The nanobody covered a largely helical surface of its target, a CopG-family ribbon-helix-helix protein from a Candidatus Lokiarchaeota archaeon. Leucines and aromatic side chains formed a hydrophobic patch there, bordered by charged residues.

Target sequence: MAKKNPSKKSNYLGFRLSEEVLNKLDLIAQQENKSRGLVAKDAIEQWLNLELFNQNNNLIMISKTTFSKFLSKVNDEDLNSLANEVSSLYSDLMKFLVAEPMNDDSLKSYTGVSIELFGKNGLKWFNTIDIQIQKNILIFRGLHDLDEIFSNYFSFLYKNLLSEFFELELILTREEKTSNLVHLEFDFK

Starting nanobody: EVQLVESGGGLVQPGGSLRLSCAASGGTSTSNIMGWFRQAPGKEREFVAAIATTLGYIAYADSVKGRFTISADNSKNTAYLQMNSLKPEDTAVYYCAKGRSRRLKDWGQGTLVTVSS

Computed backbone of the complex, before any changes:
Amino acid sequence: MAKKNPSKKSNYLGFRLSEEVLNKLDLIAQQENKSRGLVAKDAIEQWLNLELFNQNNNLIMISKTTFSKFLSKVNDEDLNSLANEVSSLYSDLMKFLVAEPMNDDSLKSYTGVSIELFGKNGLKWFNTIDIQIQKNILIFRGLHDLDEIFSNYFSFLYKNLLSEFFELELILTREEKTSNLVHLEFDFK
Amino acid sequence: EVQLVESGGGLVQPGGSLRLSCAASGGTSTSNIMGWFRQAPGKEREFVAAIATTLGYIAYADSVKGRFTISADNSKNTAYLQMNSLKPEDTAVYYCAKGRSRRLKDWGQGTLVTVSS
Repeated sequence: MAKKNPSKKSNYLGFRLSEEVLNKLDLIAQQENKSRGLVAKDAIEQWLNLELFNQNNNLIMISKTTFSKFLSKVNDEDLNSLANEVSSLYSDLMKFLVAEPMNDDSLKSYTGVSIELFGKNGLKWFNTIDIQIQKNILIFRGLHDLDEIFSNYFSFLYKNLLSEFFELELILTREEKTSNLVHLEFDFK
Repeated sequence: EVQLVESGGGLVQPGGSLRLSCAASGGTSTSNIMGWFRQAPGKEREFVAAIATTLGYIAYADSVKGRFTISADNSKNTAYLQMNSLKPEDTAVYYCAKGRSRRLKDWGQGTLVTVSS
């Protein structure tokens, strides 16, 4: 590749901001140990990504507290029913994204796609996800900050999602659900 | 049975833009997943982008992130792929897909995108 014009890598954008906005940028810059310019750049990029993500998706923003309160008004039977209705949509998405046929490469693709979908780069339901598939055992471990009712909801959802995705009966062999952890182990029969 | 019609392909210079459309009709699928795949000559078909509107999820292949934007109009059952900053490596036949799984055989005929001087 030929030697590149500097303008390709560094396009300048300048604008005037009020002192109040600049003071807020400085506060954030201090808190995050960043320059004022980097904070501004990150904010612009985040807004553009959020705007493009949401314009066509019929999404609303609610607080995690409000979300947990909504779920808490639903008894376990209805929570399971809700989770199962939604699980088919996620199963279909997973099948759309994962390469066929089912083989060692497909299993690796499943774990990668699942981590991207539910993790920080996707839906942001979990802060950390670890998925292991060993012979007939699938282990899911996820850390979140959405309270225990979410752990219950996701556990219902994930069980049905897996059954539909793999088109197999899975036996839940271990389940640990807390205010910030989902740990599920399934045996493939 | 779902019918898919792709349109919007053509010849464009490097750095140019194109907008692909995929209109879906027929079928009673509850799936809201639509997406784009592409196949360059002599290569395997590869994922480009997908949108799942009821799930609020959009995915892009790493090679197109920041340059391509997928969107959908649910009232028209149509997905769009805005392709900006096109490169010769983007030259391919672009296929629309809809459904529960890419294991389904419902691919359109494709629309050719050629990026060349």

Numbering runs sequentially along each chain rather than by an antibody scheme, and residues belong to the nanobody unless assigned to the target. Initially, Ile33, Phe37, Ala50 and Ala97 surrounded target Phe96, while Ile33, Ala52, Leu55 and Tyr57 met target Leu93. Each mutant was built on the best design so far, called the template. All structures and effects described here were predicted by computation, and none was tested experimentally.

## Position 30

Arginine in place of Thr30 strengthened predicted binding. Threonine had lacked a lasting partner, whereas the longer arginine reached from CDR1 along target Ser88 and Leu89 and formed a salt bridge with target Asp92. Ser31 also gained a hydrogen bond to that aspartate. These additions probably outweighed the lost bridge between Arg103 and target Glu100. The mutant became the template.

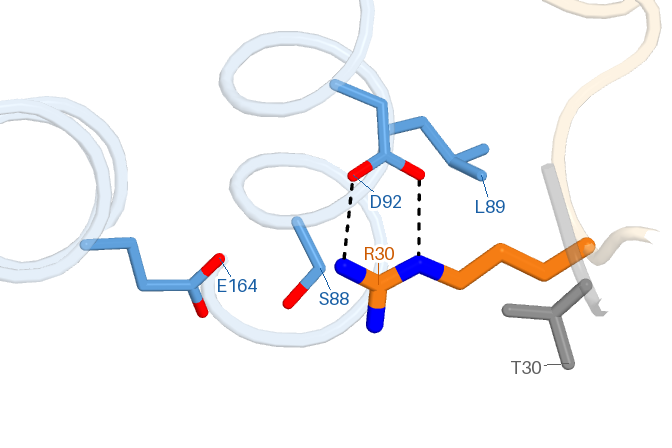
Arginine (orange) in place of Thr30 (gray), with target Ser88, Leu89 and Asp92 (blue). Dashes in these pictures mark polar contacts in a single prediction; a bond that most other predictions lack is treated as absent in the text.

## Positions 57, 99 and 103

With phenylalanine in place of Tyr57, proline in place of Gly99 and lysine in place of Arg103, predicted affinity went down. Position 57 exchanged target Gly122 and Leu123 for target Glu116, Pro99 settled against target Phe96, and position 103 moved from target Lys95 to target Glu100. These exchanges revealed no clear cause, and the template was kept.

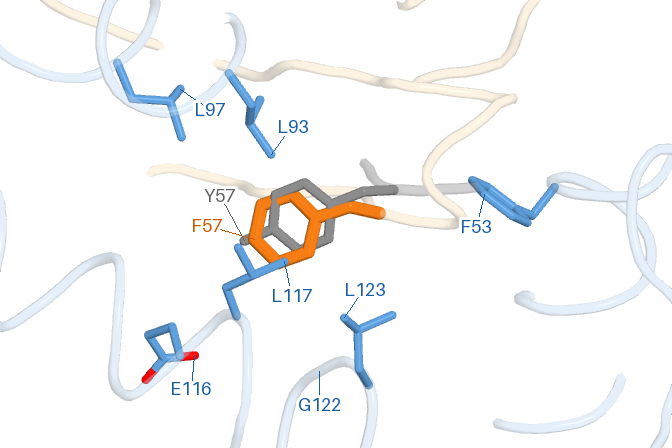
Phenylalanine in place of Tyr57, with target Leu93, Glu116 and Leu117.

## Positions 55, 97 and 99

With glutamate in place of Leu55, glycine in place of Ala97 and tyrosine in place of Gly99, modelled engagement waned sharply. The mutant could not be placed reliably and was discarded. A charge would plausibly suit target Leu89, Tyr90 and Leu93 poorly, but the mutations beside target Phe96 may also have contributed.

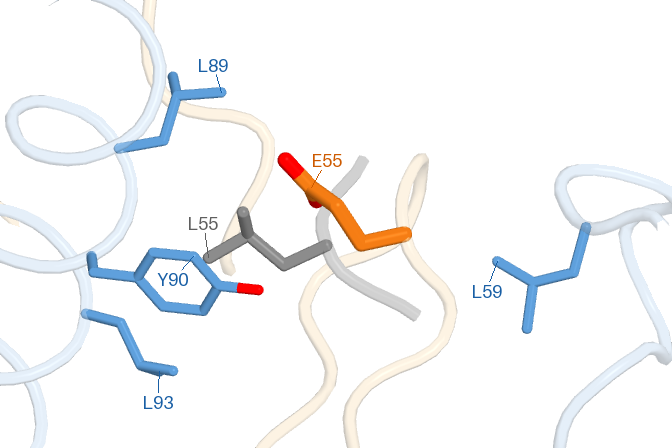
Glutamate in place of Leu55, overlaid on the template's pose, with target Leu89, Tyr90 and Leu93.

## Positions 51, 55 and 56

Leucine in place of Ile51, alanine in place of Leu55 and leucine in place of Gly56 greatly weakened predicted binding. Within CDR2, Leu51 made no lasting contact and Leu56 reached target Leu59, but Ala55 gave up target Leu89 and Leu93. The shorter side chain probably left this patch underfilled, although its effect was not isolated. The template stood.

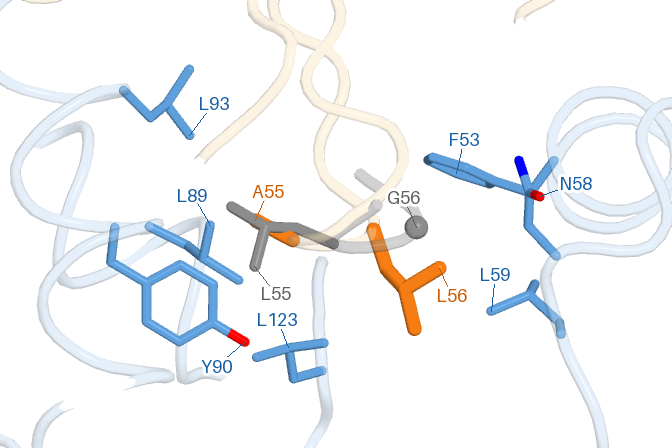
Alanine in place of Leu55 and leucine in place of Gly56, with target Leu59, Leu89, Tyr90 and Leu93.

## Positions 56, 99, 100 and 105

With tyrosine in place of Gly56, proline in place of Gly99, lysine in place of Arg100 and arginine in place of Lys105, predicted affinity rose. Where glycine had offered no side chain, Tyr56 lay against target Leu50, Phe53 and Leu59. In CDR3, Pro99 and Arg105 closed on target Phe96, the arginine also hydrogen-bonding to its backbone, while Lys100 had no steady partner. Better hydrophobic coverage was a likely explanation, but the pose shifted and no single mutation could be credited. This became the template.

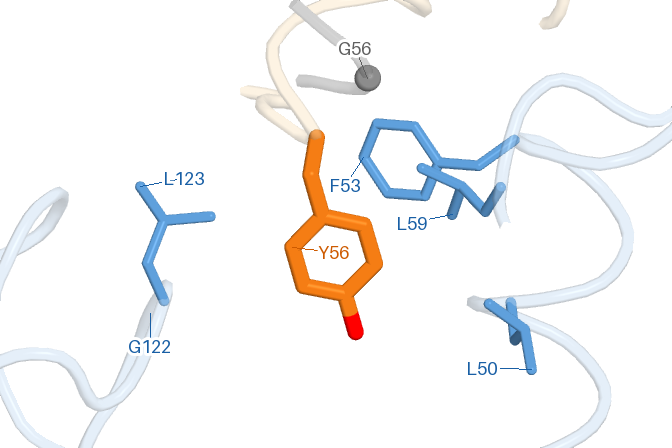
Tyrosine in place of Gly56, with target Leu50, Phe53 and Leu59.

## Positions 29, 53 and 57

With aspartate in place of Ser29, serine in place of Thr53 and phenylalanine in place of Tyr57, modelled engagement intensified. Asp29 found no partner, and Phe57 kept target Leu93 and Leu117 while trading target Leu97 and Val113 for target Glu116. The Ser53 backbone, Tyr56 and framework Asn74 all gained hydrogen bonds to target Gln55, suggesting a closer fit along that loop. All three mutations entered the template.

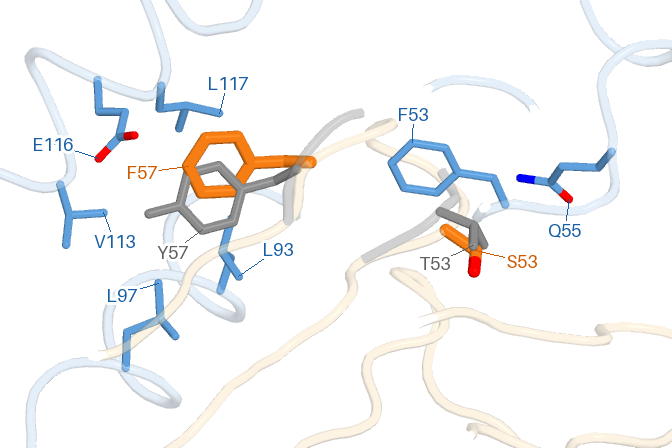
Phenylalanine in place of Tyr57 and serine in place of Thr53, with target Gln55, Leu93 and Leu117.

## Positions 33, 56, 57 and 105

Leucine in place of Ile33, phenylalanine in place of both Tyr56 and Arg105, and tyrosine in place of Phe57 weakened predicted binding severely. Leu33 kept the same partners, but the new phenylalanine side chains could not hydrogen-bond to the target backbone at Gln55 and Phe96. CDR1 also lost its hold on target Ser88 and Leu89. New contacts elsewhere apparently did not compensate, and the template was retained.

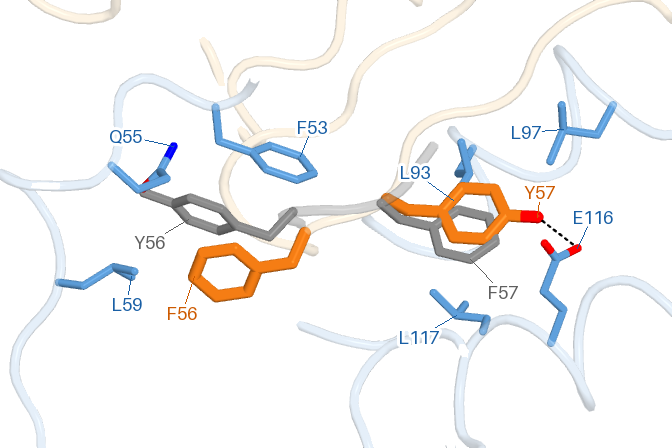
Phenylalanine in place of Tyr56 and tyrosine in place of Phe57, with target Phe53, Gln55 and Leu93.

## Positions 31, 56, 102 and 103

With alanine in place of both Ser31 and Tyr56, glycine in place of Arg102 and tyrosine in place of Arg103, predicted affinity fell. The alanines lost hydrogen bonds to the target backbone at Leu89 and Gln55, while position 102 remained peripheral. Tyr103 spread over target Ala99 and Glu100 but lacked arginine's bond to the backbone of target Val98. Broader packing seemingly did not repay the losses, and the mutant was dropped.

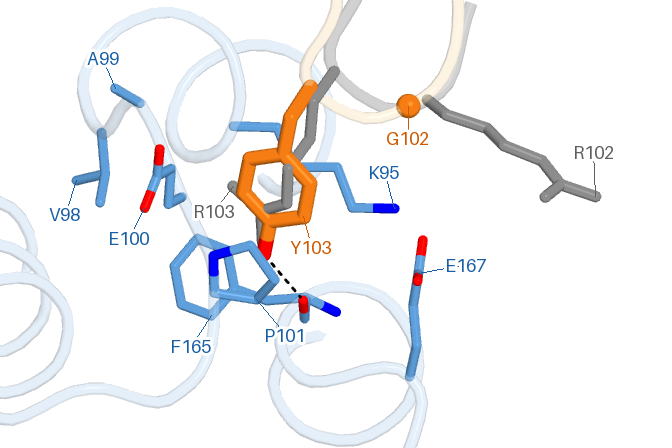
Tyrosine in place of Arg103 and glycine in place of Arg102, with target Lys95, Val98 and Phe165.

## Positions 30, 35 and 50

With lysine in place of Arg30, proline in place of Gly35 and threonine in place of Ala50, modelled engagement declined steeply. No dependable complex emerged, so any explanation was tentative. Gly35 and Ala50 had both adjoined target Phe96, where larger residues might crowd the ring, and proline might also distort the nanobody's strand. The template was unchanged.

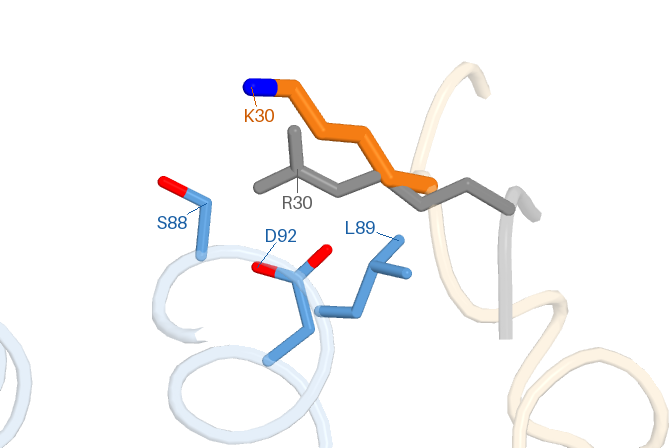
Lysine in place of Arg30, with target Ser88, Leu89 and Asp92.

## Positions 31, 56, 103 and 105

Threonine in place of Ser31, alanine in place of Tyr56 and tyrosine in place of both Arg103 and Arg105 greatly weakened predicted binding. Thr31 lost the bond to the backbone of target Leu89, Ala56 retained only target Leu59, and Tyr103 merely grazed the surface. Although Tyr105 still met target Phe96, contact had thinned across all three loops, which probably explained the decline. None of these mutations was kept.

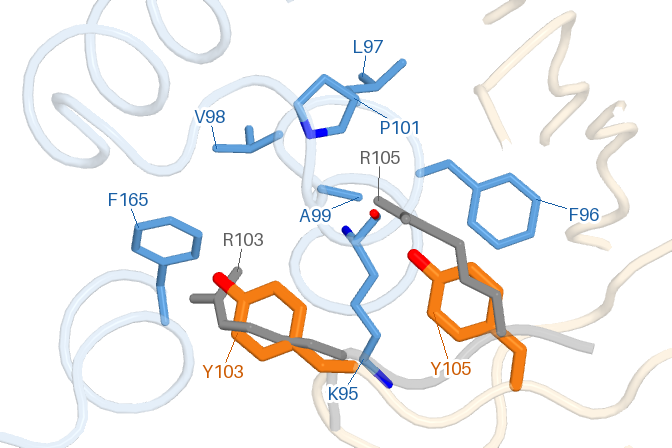
Tyrosines in place of Arg103 and Arg105, with target Lys95, Phe96 and Phe165.

## Positions 53, 54 and 103

With arginine in place of Ser53, isoleucine in place of Thr54 and glutamine in place of Arg103, predicted affinity dropped sharply. Neither new CDR2 residue engaged target Gln55. Gln103 still touched target Lys95 and Pro101 but, perhaps because it was shorter, made no hydrogen bond to the target backbone at Val98 or Phe165. The template remained.

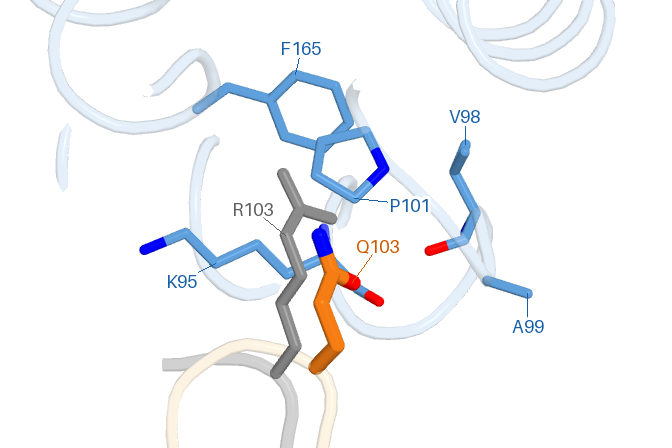
Glutamine in place of Arg103, with target Val98, Pro101 and Phe165.

## Positions 31, 58, 102 and 103

With leucine in place of Ser31, threonine in place of Ile58, glycine in place of Arg102 and phenylalanine in place of Arg103, modelled engagement waned. Thr58 lost target Leu52, and Gly102 stayed marginal. Leu31 and Phe103 rested against the target, but their nonpolar side chains could not reproduce the earlier hydrogen bonds to its backbone, a likely cost. The mutant was set aside.

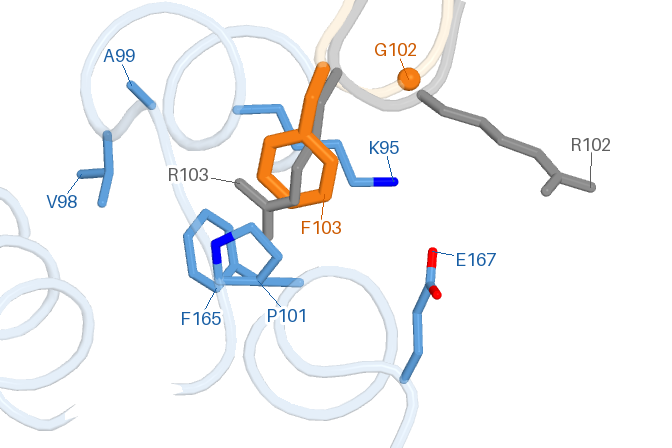
Phenylalanine in place of Arg103 and glycine in place of Arg102, with target Lys95, Pro101 and Phe165.

## Position 56

Leucine in place of Tyr56 left predicted binding about as it was. Leucine covered the same target residues, Phe53, Gln55 and Leu59, although the hydrogen bonds from positions 53, 56 and 74 to target Gln55 disappeared. This single mutation suggested that hydrophobic bulk mattered more here than the ring or those bonds. The template kept tyrosine.

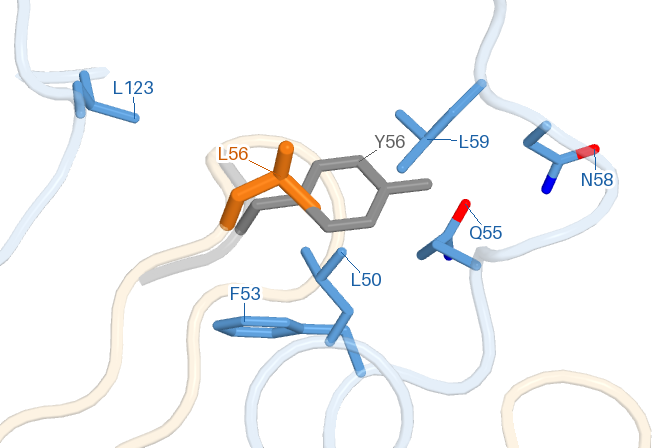
Leucine in place of Tyr56, with target Phe53, Gln55 and Leu59.

## Positions 51, 53 and 57

With phenylalanine in place of Ile51, leucine in place of Ser53 and asparagine in place of Phe57, predicted affinity fell steeply. Phe51 and Leu53 both met target Phe53, while Tyr56 lost target Gln55. Asn57 set a small polar amide against target Leu93 and Leu117, probably a poor substitute for a ring, though crowding from the other mutations was also possible. The template was kept.

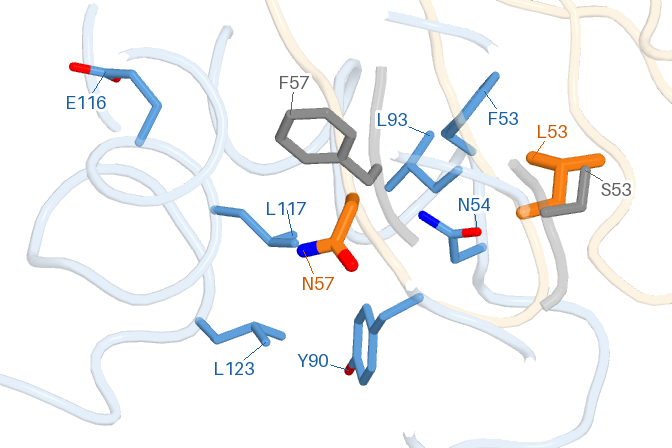
Asparagine in place of Phe57 and leucine in place of Ser53, with target Phe53, Leu93 and Leu117.

## Positions 30, 56, 57 and 102

With serine in place of Arg30, glycine in place of Tyr56, tyrosine in place of Phe57 and lysine in place of Arg102, modelled engagement diminished greatly. Ser30 forfeited the salt bridge to target Asp92, and Gly56 only brushed target Phe53 and Leu59. Tyr57 stayed against the target's leucines and Lys102 paired with target Glu167, but apparently neither offset the truncations. The mutant was discarded.

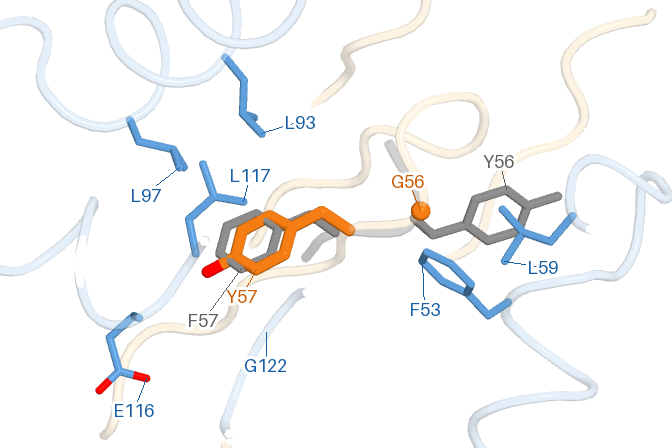
Tyrosine in place of Phe57 and glycine in place of Tyr56, with target Phe53, Leu59 and Leu93.

## Position 31

Tryptophan in place of Ser31 severely weakened predicted binding. The indole lay on target Leu89 without serine's hydrogen bond to its backbone, and neighbouring Arg30 lost both target Ser88 and the salt bridge to target Asp92. The bulky ring probably disturbed the seating of CDR1, and the template kept serine.

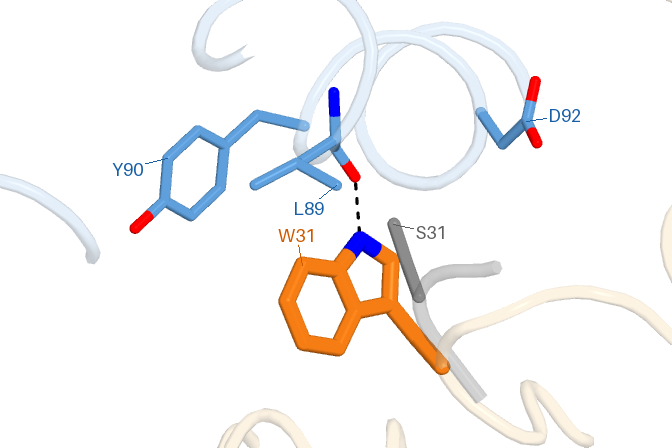
Tryptophan in place of Ser31, with target Leu89, Tyr90 and Asp92.

## The resulting design

The best design was the template established by the sixth mutant, with far stronger predicted binding than the starting nanobody. Its new residues were Asp29, Arg30, Ser53, Tyr56, Phe57, Pro99, Lys100 and Arg105.

Final sequence: EVQLVESGGGLVQPGGSLRLSCAASGGTDRSNIMGWFRQAPGKEREFVAAIASTLYFIAYADSVKGRFTISADNSKNTAYLQMNSLKPEDTAVYYCAKPKSRRLRDWGQGTLVTVSS

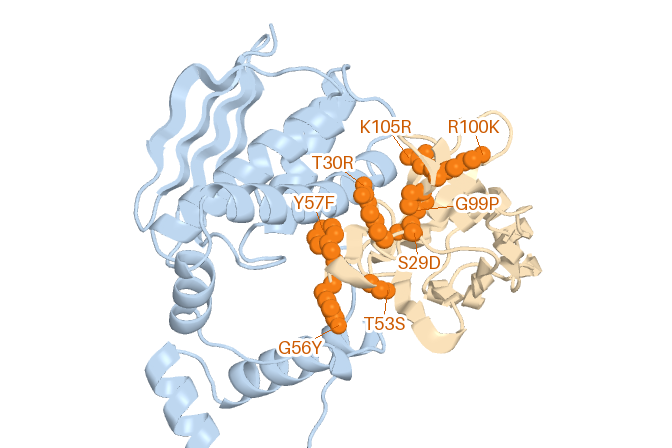
The final complex, with the target pale blue, the nanobody pale orange and the mutated side chains as orange spheres.

The predictions favored a hydrophobic centre. Ile33, Phe37, Pro99 and the small Ala50 and Ala97 enclosed target Phe96, while Leu55 and an aromatic residue at 57 covered target Leu93. At position 56, either tyrosine or leucine suited target Phe53 and Leu59.

Around that centre, they favored polar side chains of suitable reach: arginine at 30 for target Asp92, a small hydrogen-bonding serine at 31, and arginines at 103 and 105 for the target backbone. Tryptophan at 31 was disfavored on its own. Less certainly, because the mutations came in groups, the predictions argued against shrinking or charging position 55, truncating 56, placing a small polar residue at 57, enlarging 35 and 50, or replacing Arg103.